# Antibody Fv edits against HypC

The target was the bacterial (NiFe) hydrogenase maturation protein HypC.

Target sequence (residues cited without a prefix): MCLAIPAKVVTIDRSMAKVDMMGNERVVSIDLVPEVTIGEYVLVHAGFAIGIIDAESAKETEELLLEVAMAYEEE

Starting Fv (heavy chain H: and light chain L:, each numbered sequentially): VH: EVKLEESGGGLVQPGGSLKLSCAASGFTFSDYMMSWVRQTPDKRLELVAATHEFIGIEYYPDSVKGRFTISRDRAKNTLYLQMSSLKSEDTAMYYCTRGEEDLSQGMEYWGQGTLVTVSA VL: DIVMTQSQKFMSTSVGDRVTVTCKASQNVDNVLAWYQQKPGQSPKGLIYSASSRFSGVPDRFIGSGSGTDFTLTISNVQSGDLAEYFCQQGFDRFITFGAGTKLELK

The two are predicted to dock like this:
Amino acid sequence: MCLAIPAKVVTIDRSMAKVDMMGNERVVSIDLVPEVTIGEYVLVHAGFAIGIIDAESAKETEELLLEVAMAYEEE
Amino acid sequence: EVKLEESGGGLVQPGGSLKLSCAASGFTFSDYMMSWVRQTPDKRLELVAATHEFIGIEYYPDSVKGRFTISRDRAKNTLYLQMSSLKSEDTAMYYCTRGEEDLSQGMEYWGQGTLVTVSA
Amino acid sequence: DIVMTQSQKFMSTSVGDRVTVTCKASQNVDNVLAWYQQKPGQSPKGLIYSASSRFSGVPDRFIGSGSGTDFTLTISNVQSGDLAEYFCQQGFDRFITFGAGTKLELK
Repeated sequence: MCLAIPAKVVTIDRSMAKVDMMGNERVVSIDLVPEVTIGEYVLVHAGFAIGIIDAESAKETEELLLEVAMAYEEE
Repeated sequence: EVKLEESGGGLVQPGGSLKLSCAASGFTFSDYMMSWVRQTPDKRLELVAATHEFIGIEYYPDSVKGRFTISRDRAKNTLYLQMSSLKSEDTAMYYCTRGEEDLSQGMEYWGQGTLVTVSA
Repeated sequence: DIVMTQSQKFMSTSVGDRVTVTCKASQNVDNVLAWYQQKPGQSPKGLIYSASSRFSGVPDRFIGSGSGTDFTLTISNVQSGDLAEYFCQQGFDRFITFGAGTKLELK
């Protein structure tokens, strides 16, 4: 089971952020990372941004998640 | 099967206290957004507490903050709502709810409710 | 504090009709909007999440739409079991709020 998914912060509105999560737009809470800014990457779990990560780590994680998804399709 | 069963409601005088229970089965409640939602006699719905134990959040609206507290017993898979300094406007049917595991945007599961009446 | 307004408290309908329940948010809630059905004597039941996605087991005649501030729940081919009260709920704020409800009654 996936614990957290990387996402790029697109906009921030009050205590919520609109993020790009693996090509999909989602709204998540930033209560746990109120210092986050637009353009940064976060890890998302259960509708919450739970940590801020750098772009390189986010891309590596996205690539791993894509590889797992493609492996499922080929089975 | 997911099941939520509330208990502990009753008649209490203003200023009194009650502790509500929500026995959960079919899932581990610490992995989900769990909420207490009340429905007043005029049928209005109001959040009174929300928690996600694994994420480590607890939310209380101003109407109950400082008077209501969530607690839990993991061994019994049971969530509690401790209510104190009760007022007549706290009279309502109290529901325990569970959100989705993913991006929780709604309350998929509701218990049958337990009635709290605050009257002199 | 986001206020959810359901301007119609009651709506009359007949079996087989198409009915639309409206919900307006006082502020932008994006698509973070849910709908609930409550039949007499029962607890609420989830119908729609994310404005337009049905919860598991919800018939496809329940259609949610809208974004931002204006939302609708359309029930096509109304059945007797659909005569209930319907509530909208925003989840964009950490303190979720509900509309006051719309009761669907038989003509």

All structures and binding effects described here were predicted by computation, and none was measured.

## Trial 1: H:Y59D + L:F92W

With H:Y59D + L:F92W, the modelled interface deteriorated. In CDR-H2, H:Tyr59 had hydrogen-bonded to Asp31, whereas the shorter aspartate made no lasting contact and may have been repelled by that like charge. In CDR-L3, L:Trp92 kept the phenylalanine's packing against Asp13, Arg14, Met16 and Val27. The starting Fv remained the working design.

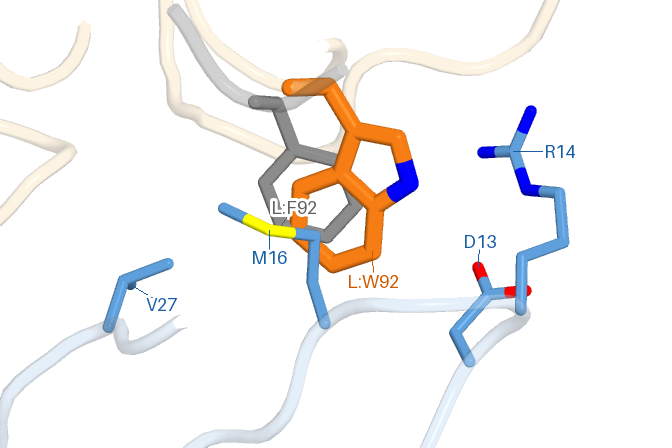
L:F92W beside Asp13, Arg14, Met16 and Val27, with the old side chain gray, the new one orange and target residues blue. Throughout, dashed lines are the polar contacts of just the one model drawn; the discussion ignores those that don't recur across predictions.

## Trial 2: H:Y59W + L:N28Y

H:Y59W + L:N28Y came out far behind in the prediction and was dropped. Originally, H:Tyr59 bonded to Asp31, and L:Asn28 in CDR-L1 made a backbone hydrogen bond with Arg14. The variant could not be placed reliably on the target, so crowding by either larger ring was only a possible explanation.

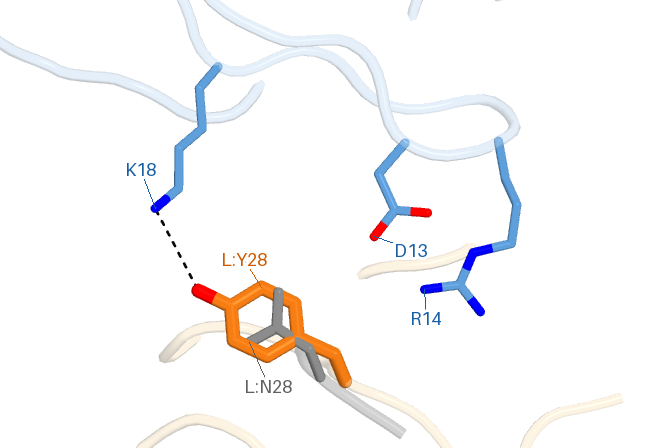
L:N28Y with Asp13, Arg14 and Lys18.

## Trial 3: H:I57W + H:L103Q

H:I57W + H:L103Q left the prediction about level, and neither edit was kept. In CDR-H2, H:Trp57 preserved the isoleucine's packing on Phe48 and hydrogen-bonded to Asp31, while H:Tyr59 lost its bond to that residue. In CDR-H3, H:Leu103 had rested against Arg26 and Gly47, but glutamine only grazed Ala46 and Gly47. Gains and losses may have cancelled.

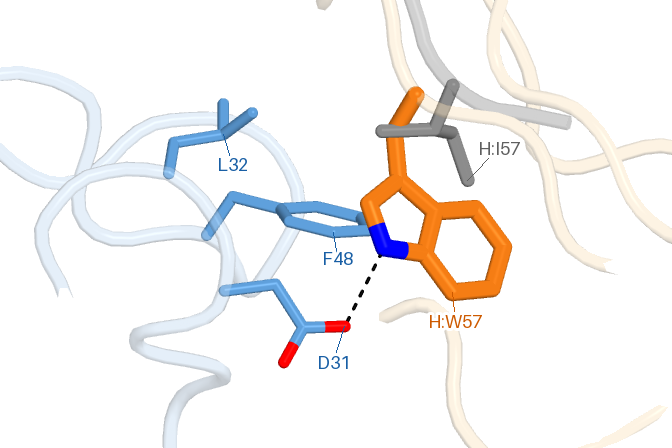
H:I57W with Asp31, Leu32 and Phe48.

## Trial 4: H:M33W + H:I55F

The modelled interface deteriorated sharply with H:M33W + H:I55F, which was discarded. H:Met33 in CDR-H1 had lain against Phe48, and H:Ile55 in CDR-H2 against His45, Ala46 and Phe48. No dependable pose emerged, perhaps because this closely packed patch lacked room for the added aromatic bulk.

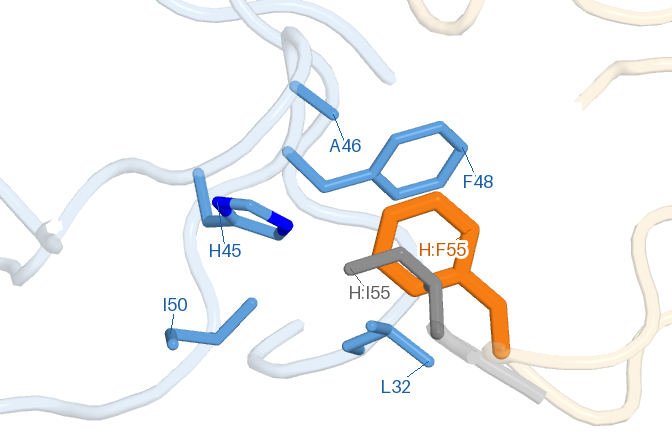
H:I55F with Leu32, His45, Ala46, Phe48 and Ile50.

## Trial 5: L:N28Q

L:N28Q made no appreciable difference to the prediction. Glutamine retained the backbone hydrogen bond with Arg14 and, being one methylene longer, also reached Asp13 with a hydrogen bond. The added bond brought no evident benefit, and the working design kept asparagine.

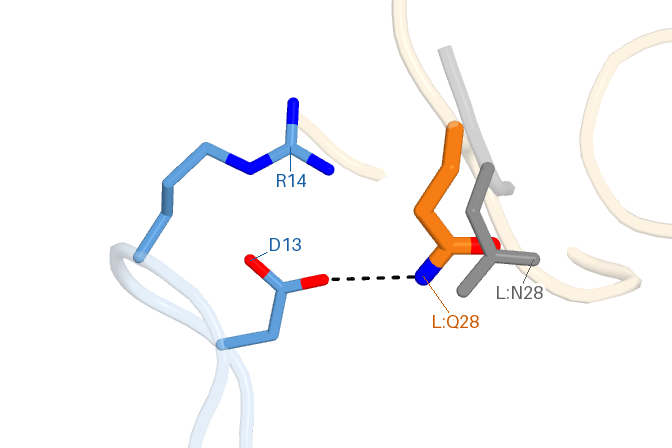
L:N28Q with Asp13 and Arg14.

## Trial 6: H:E53D + H:Q105R

H:E53D + H:Q105R finished roughly even in the prediction and was not adopted. Neither acid at H:53 in CDR-H2 engaged the target. In CDR-H3, H:Gln105 had made no lasting contact, and arginine merely brushed Met16. Nearby, H:Ile55 traded Ala46 for Leu32, which H:Ile57 also reached.

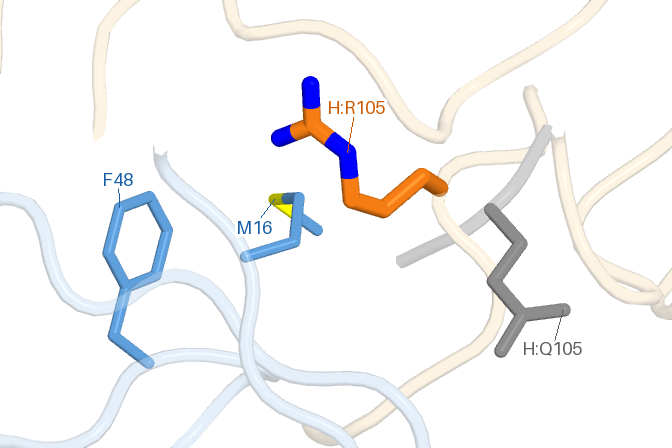
H:Q105R with Met16 and Phe48.

## Trial 7: H:Y59F + L:D30E

H:Y59F + L:D30E fell far behind in the prediction and was set aside. Phenylalanine lacked the hydroxyl with which H:Tyr59 could bond to Asp31. In CDR-L1, L:Asp30 had formed a salt bridge with Lys18 and packed against Val27; glutamate kept the charge but extended its reach. Without a trustworthy pose, the two effects could not be told apart.

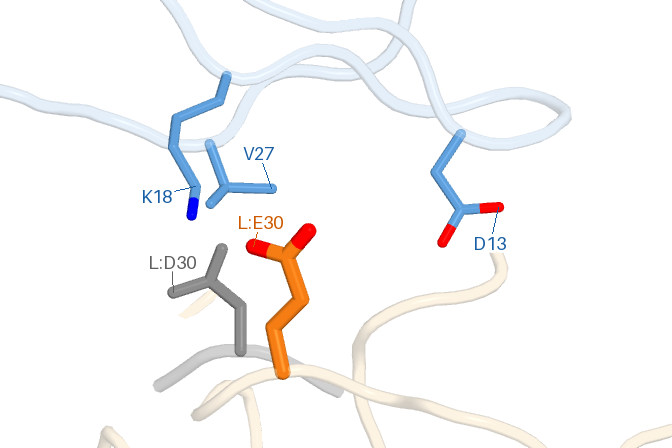
L:D30E with Asp13, Lys18 and Val27.

## Trial 8: H:Q105Y

With H:Q105Y the modelled interface improved, and this variant became the working design. Like the glutamine before it, H:Tyr105 had no persistent contact with the target. H:Ile57 gained packing against Leu32 and H:Ile55 lost Ala46, but similar shifts had brought no benefit in trial 6, so the contacts did not explain the gain.

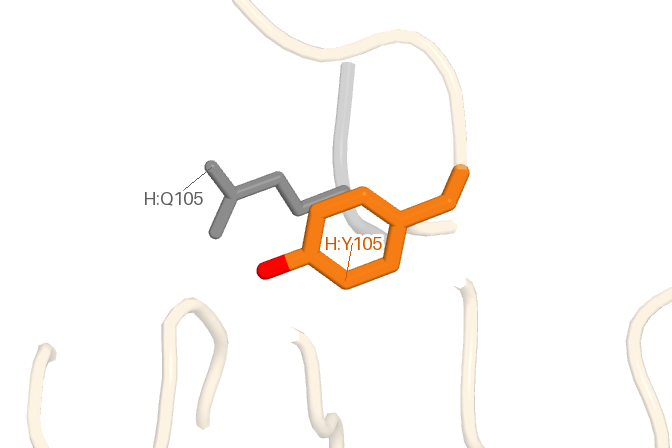
H:Q105Y, with the old binder laid onto the new pose and no target residue close enough to be drawn.

## Trial 9: H:I55L + H:L103I + L:N28Q + L:F95L

H:I55L + H:L103I + L:N28Q + L:F95L came out ahead in the prediction, and all four edits were carried forward. H:Leu55 covered Leu32, His45 and Phe48 as isoleucine had, and H:103 still met the target only lightly. L:Gln28 again added a hydrogen bond to Asp13, while L:95 in CDR-L3 stayed out of contact. L:Phe92 exchanged its packing on Val27 for a backbone hydrogen bond with Ser15. No single edit could be credited.

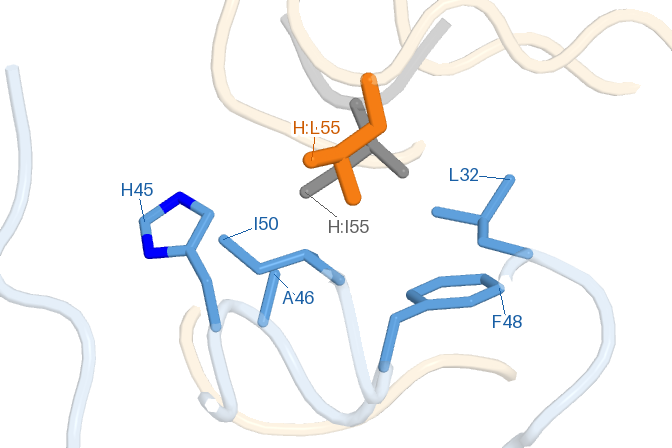
H:I55L with Leu32, His45, Ala46, Phe48 and Ile50.

## Trial 10: H:S104A + H:M107I

The CDR-H3 pair H:S104A + H:M107I improved the modelled interface and entered the working design. H:Ser104 had packed against Gly47 and Phe48, alanine kept only Phe48, and H:107 remained out of contact. Although H:Asp102 lost a backbone hydrogen bond with Gly47, H:Tyr105 now packed against Met16 and Phe48 and hydrogen-bonded to Asp31. The edits may have let the loop seat this tyrosine, whose ring and hydroxyl suited a nonpolar patch bordered by an acid.

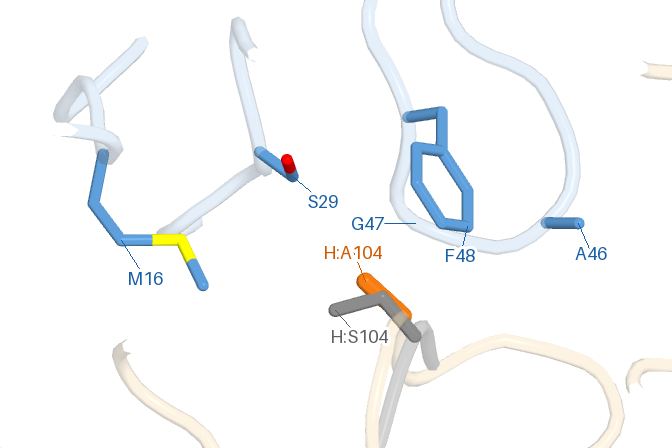
H:S104A with Met16, Ser29, Ala46, Gly47 and Phe48.

## Trial 11: H:F29L + H:I103V

The prediction hardly moved with H:F29L + H:I103V, so the working design stood. H:29 in CDR-H1 made no lasting contact with either side chain. H:Ile103 had skimmed Ala46, and valine skimmed Ala46 and Gly47, consistent with a peripheral position. L:Asp30 gained packing against Val27.

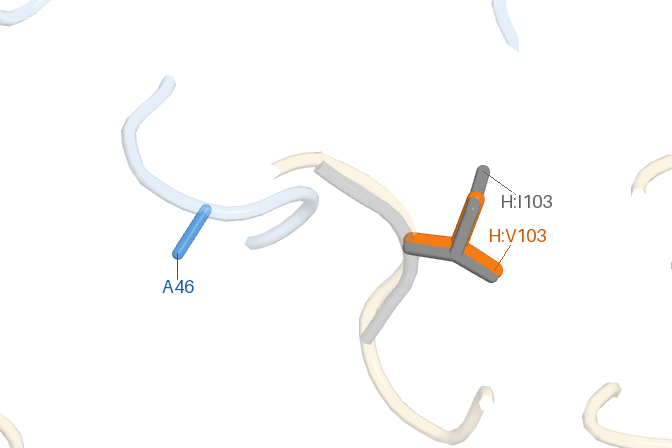
H:I103V with Ala46.

## Trial 12: H:A104S + L:Q28N

The reversions H:A104S + L:Q28N came out far behind in the prediction and were rejected. Serine still packed against Phe48, but H:Tyr105 lost Met16, Phe48 and Asp31, the last of which bonded to H:Tyr59 again. L:Asn28 held Arg14 but gave up Asp13. Since the L:28 exchange alone had been neutral in trial 5, serine unseating the tyrosine seemed the likelier cause.

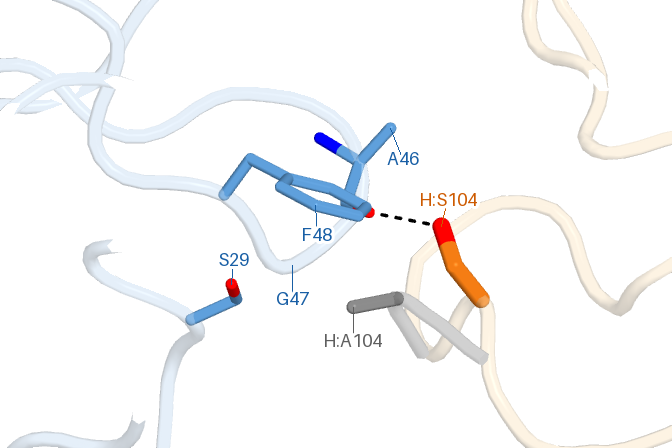
H:A104S with Ser29, Ala46, Gly47 and Phe48.

## Trial 13: H:A104S + H:Y105Q

H:A104S + H:Y105Q also caused a large deterioration of the modelled interface and was not retained. H:104 stayed against Phe48, but glutamine reproduced none of the tyrosine's contacts with Met16, Phe48 and Asp31. H:Tyr59 recovered its bond to Asp31, which apparently could not replace a ring that also covered nonpolar surface.

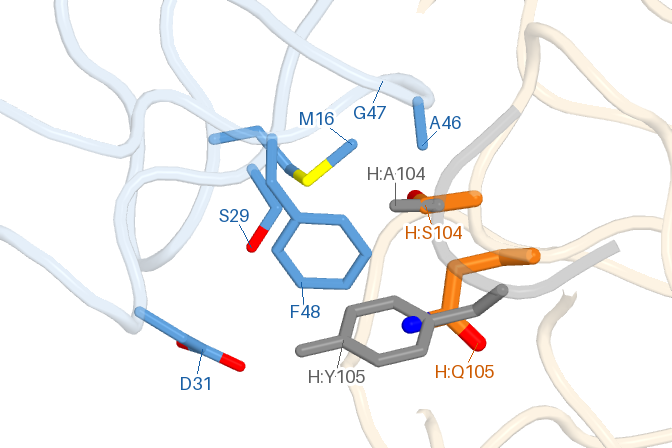
H:A104S + H:Y105Q with Met16, Ser29, Asp31, Ala46, Gly47 and Phe48.

## Trial 14: H:I103V + H:G106L

H:I103V + H:G106L moved ahead in the prediction and became the working design. H:Val103 lightly touched Gly47 as well as Ala46, and neither glycine nor leucine at H:106 engaged the target. H:Asp102 regained its backbone bond with Gly47 and L:Asp30 packed against Val27, while L:Phe92 lost its bond with Ser15. Replacing a flexible glycine may have steadied CDR-H3, as the valine edit had shown no benefit in trial 11, but H:G106L was never tested alone.

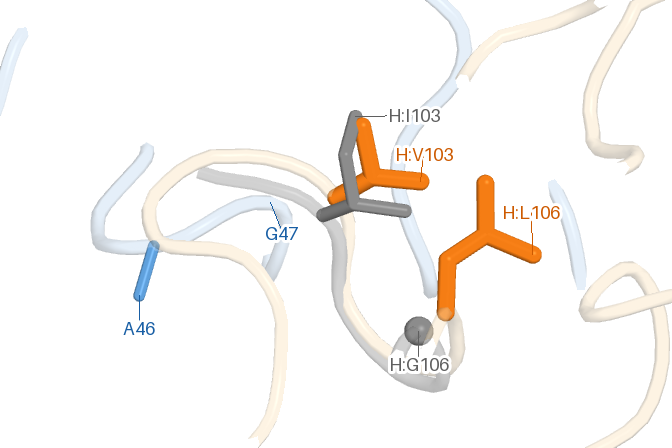
H:I103V + H:G106L with Ala46 and Gly47.

## Trial 15: H:M33W + H:Y105M

Under H:M33W + H:Y105M the modelled interface deteriorated greatly, and both edits were dropped. H:Trp33 packed against Phe48 as methionine had. H:Tyr105 had covered Met16, Ser29 and Phe48 and bonded to Asp31, whereas H:Met105 only grazed the first three and had no hydroxyl for the acid. That loss was a plausible cause, although tryptophan at H:33 had also accompanied the decline in trial 4.

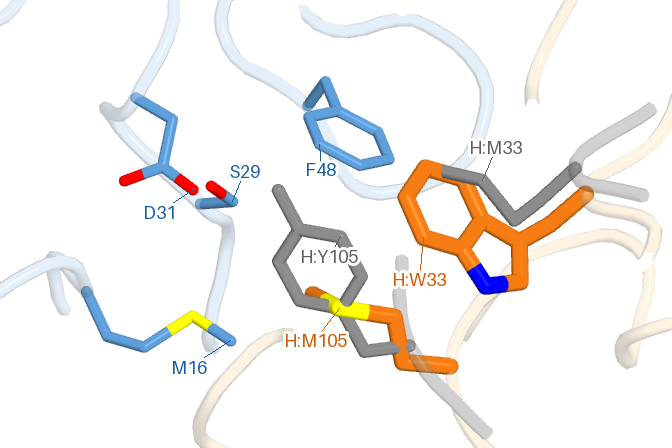
H:M33W + H:Y105M with Met16, Ser29, Asp31 and Phe48.

## Trial 16: H:A104P + L:F92L

H:A104P + L:F92L ended far behind in the prediction, leaving the working design unchanged. H:Ala104 had sat against Phe48, and L:Phe92 against Asp13, Arg14 and Met16. The variant's placement was too uncertain to interpret. Proline may have distorted CDR-H3, or leucine may have covered too little of the surface occupied by the ring.

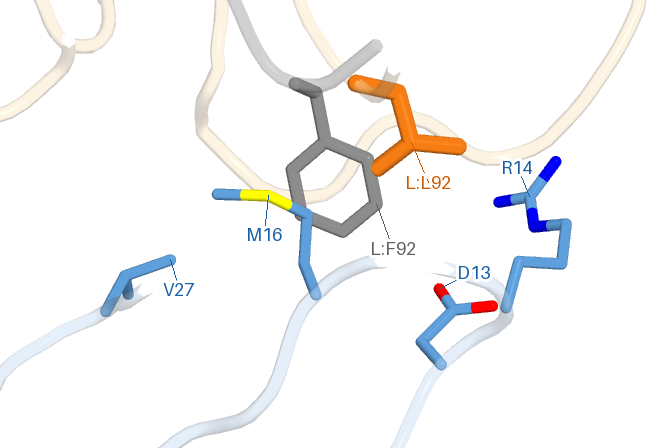
L:F92L with Asp13, Arg14, Met16 and Val27.

## Final design and target preferences

The best design was that of trial 14, which came out far ahead of the start in the prediction and had a confidently modelled interface. It carried H:I55L + H:L103V + H:S104A + H:Q105Y + H:G106L + H:M107I + L:N28Q + L:F95L.

Final sequence: VH: EVKLEESGGGLVQPGGSLKLSCAASGFTFSDYMMSWVRQTPDKRLELVAATHEFLGIEYYPDSVKGRFTISRDRAKNTLYLQMSSLKSEDTAMYYCTRGEEDVAYLIEYWGQGTLVTVSA VL: DIVMTQSQKFMSTSVGDRVTVTCKASQQVDNVLAWYQQKPGQSPKGLIYSASSRFSGVPDRFIGSGSGTDFTLTISNVQSGDLAEYFCQQGFDRLITFGAGTKLELK

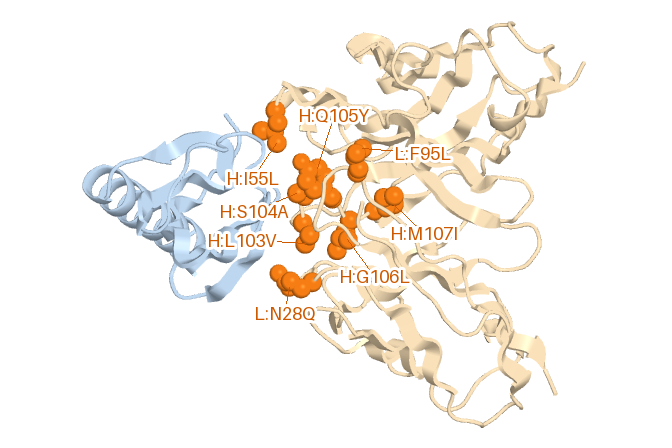
The whole final complex, with the target pale blue, the binder pale orange and side chains differing from the start as orange spheres.

The predictions favored a nonpolar enclosure of Phe48, on a target strand, by H:Met33, H:Leu55, H:Ile57, H:Ala104 and H:Tyr105. H:Leu55 and H:Ile57 also covered Leu32, and H:Phe54 lay against Cys2 and His45. The clearest preference was for tyrosine at H:105, spanning Met16, Ser29 and Phe48 while bonding to Asp31, with a small alanine beside it. H:Asp102 added backbone hydrogen bonds with Arg26 and Gly47, and the favored residues at H:106 and H:107 were aliphatic and presumably acted indirectly.

On the light chain, the favored design offered amides at L:27 and L:28 to Arg14 and Asp13, an aspartate at L:30 to Lys18, a valine at L:32 to Val27, and an aromatic ring at L:92 to Asp13, Arg14 and Met16.

The predictions argued against larger aromatics at H:33, H:55 or L:28, serine or proline at H:104, and replacing H:Tyr59, H:Tyr105, L:Asp30 or L:Phe92. Most of these cautions came from paired edits, so they applied more firmly to the combinations than to any one position.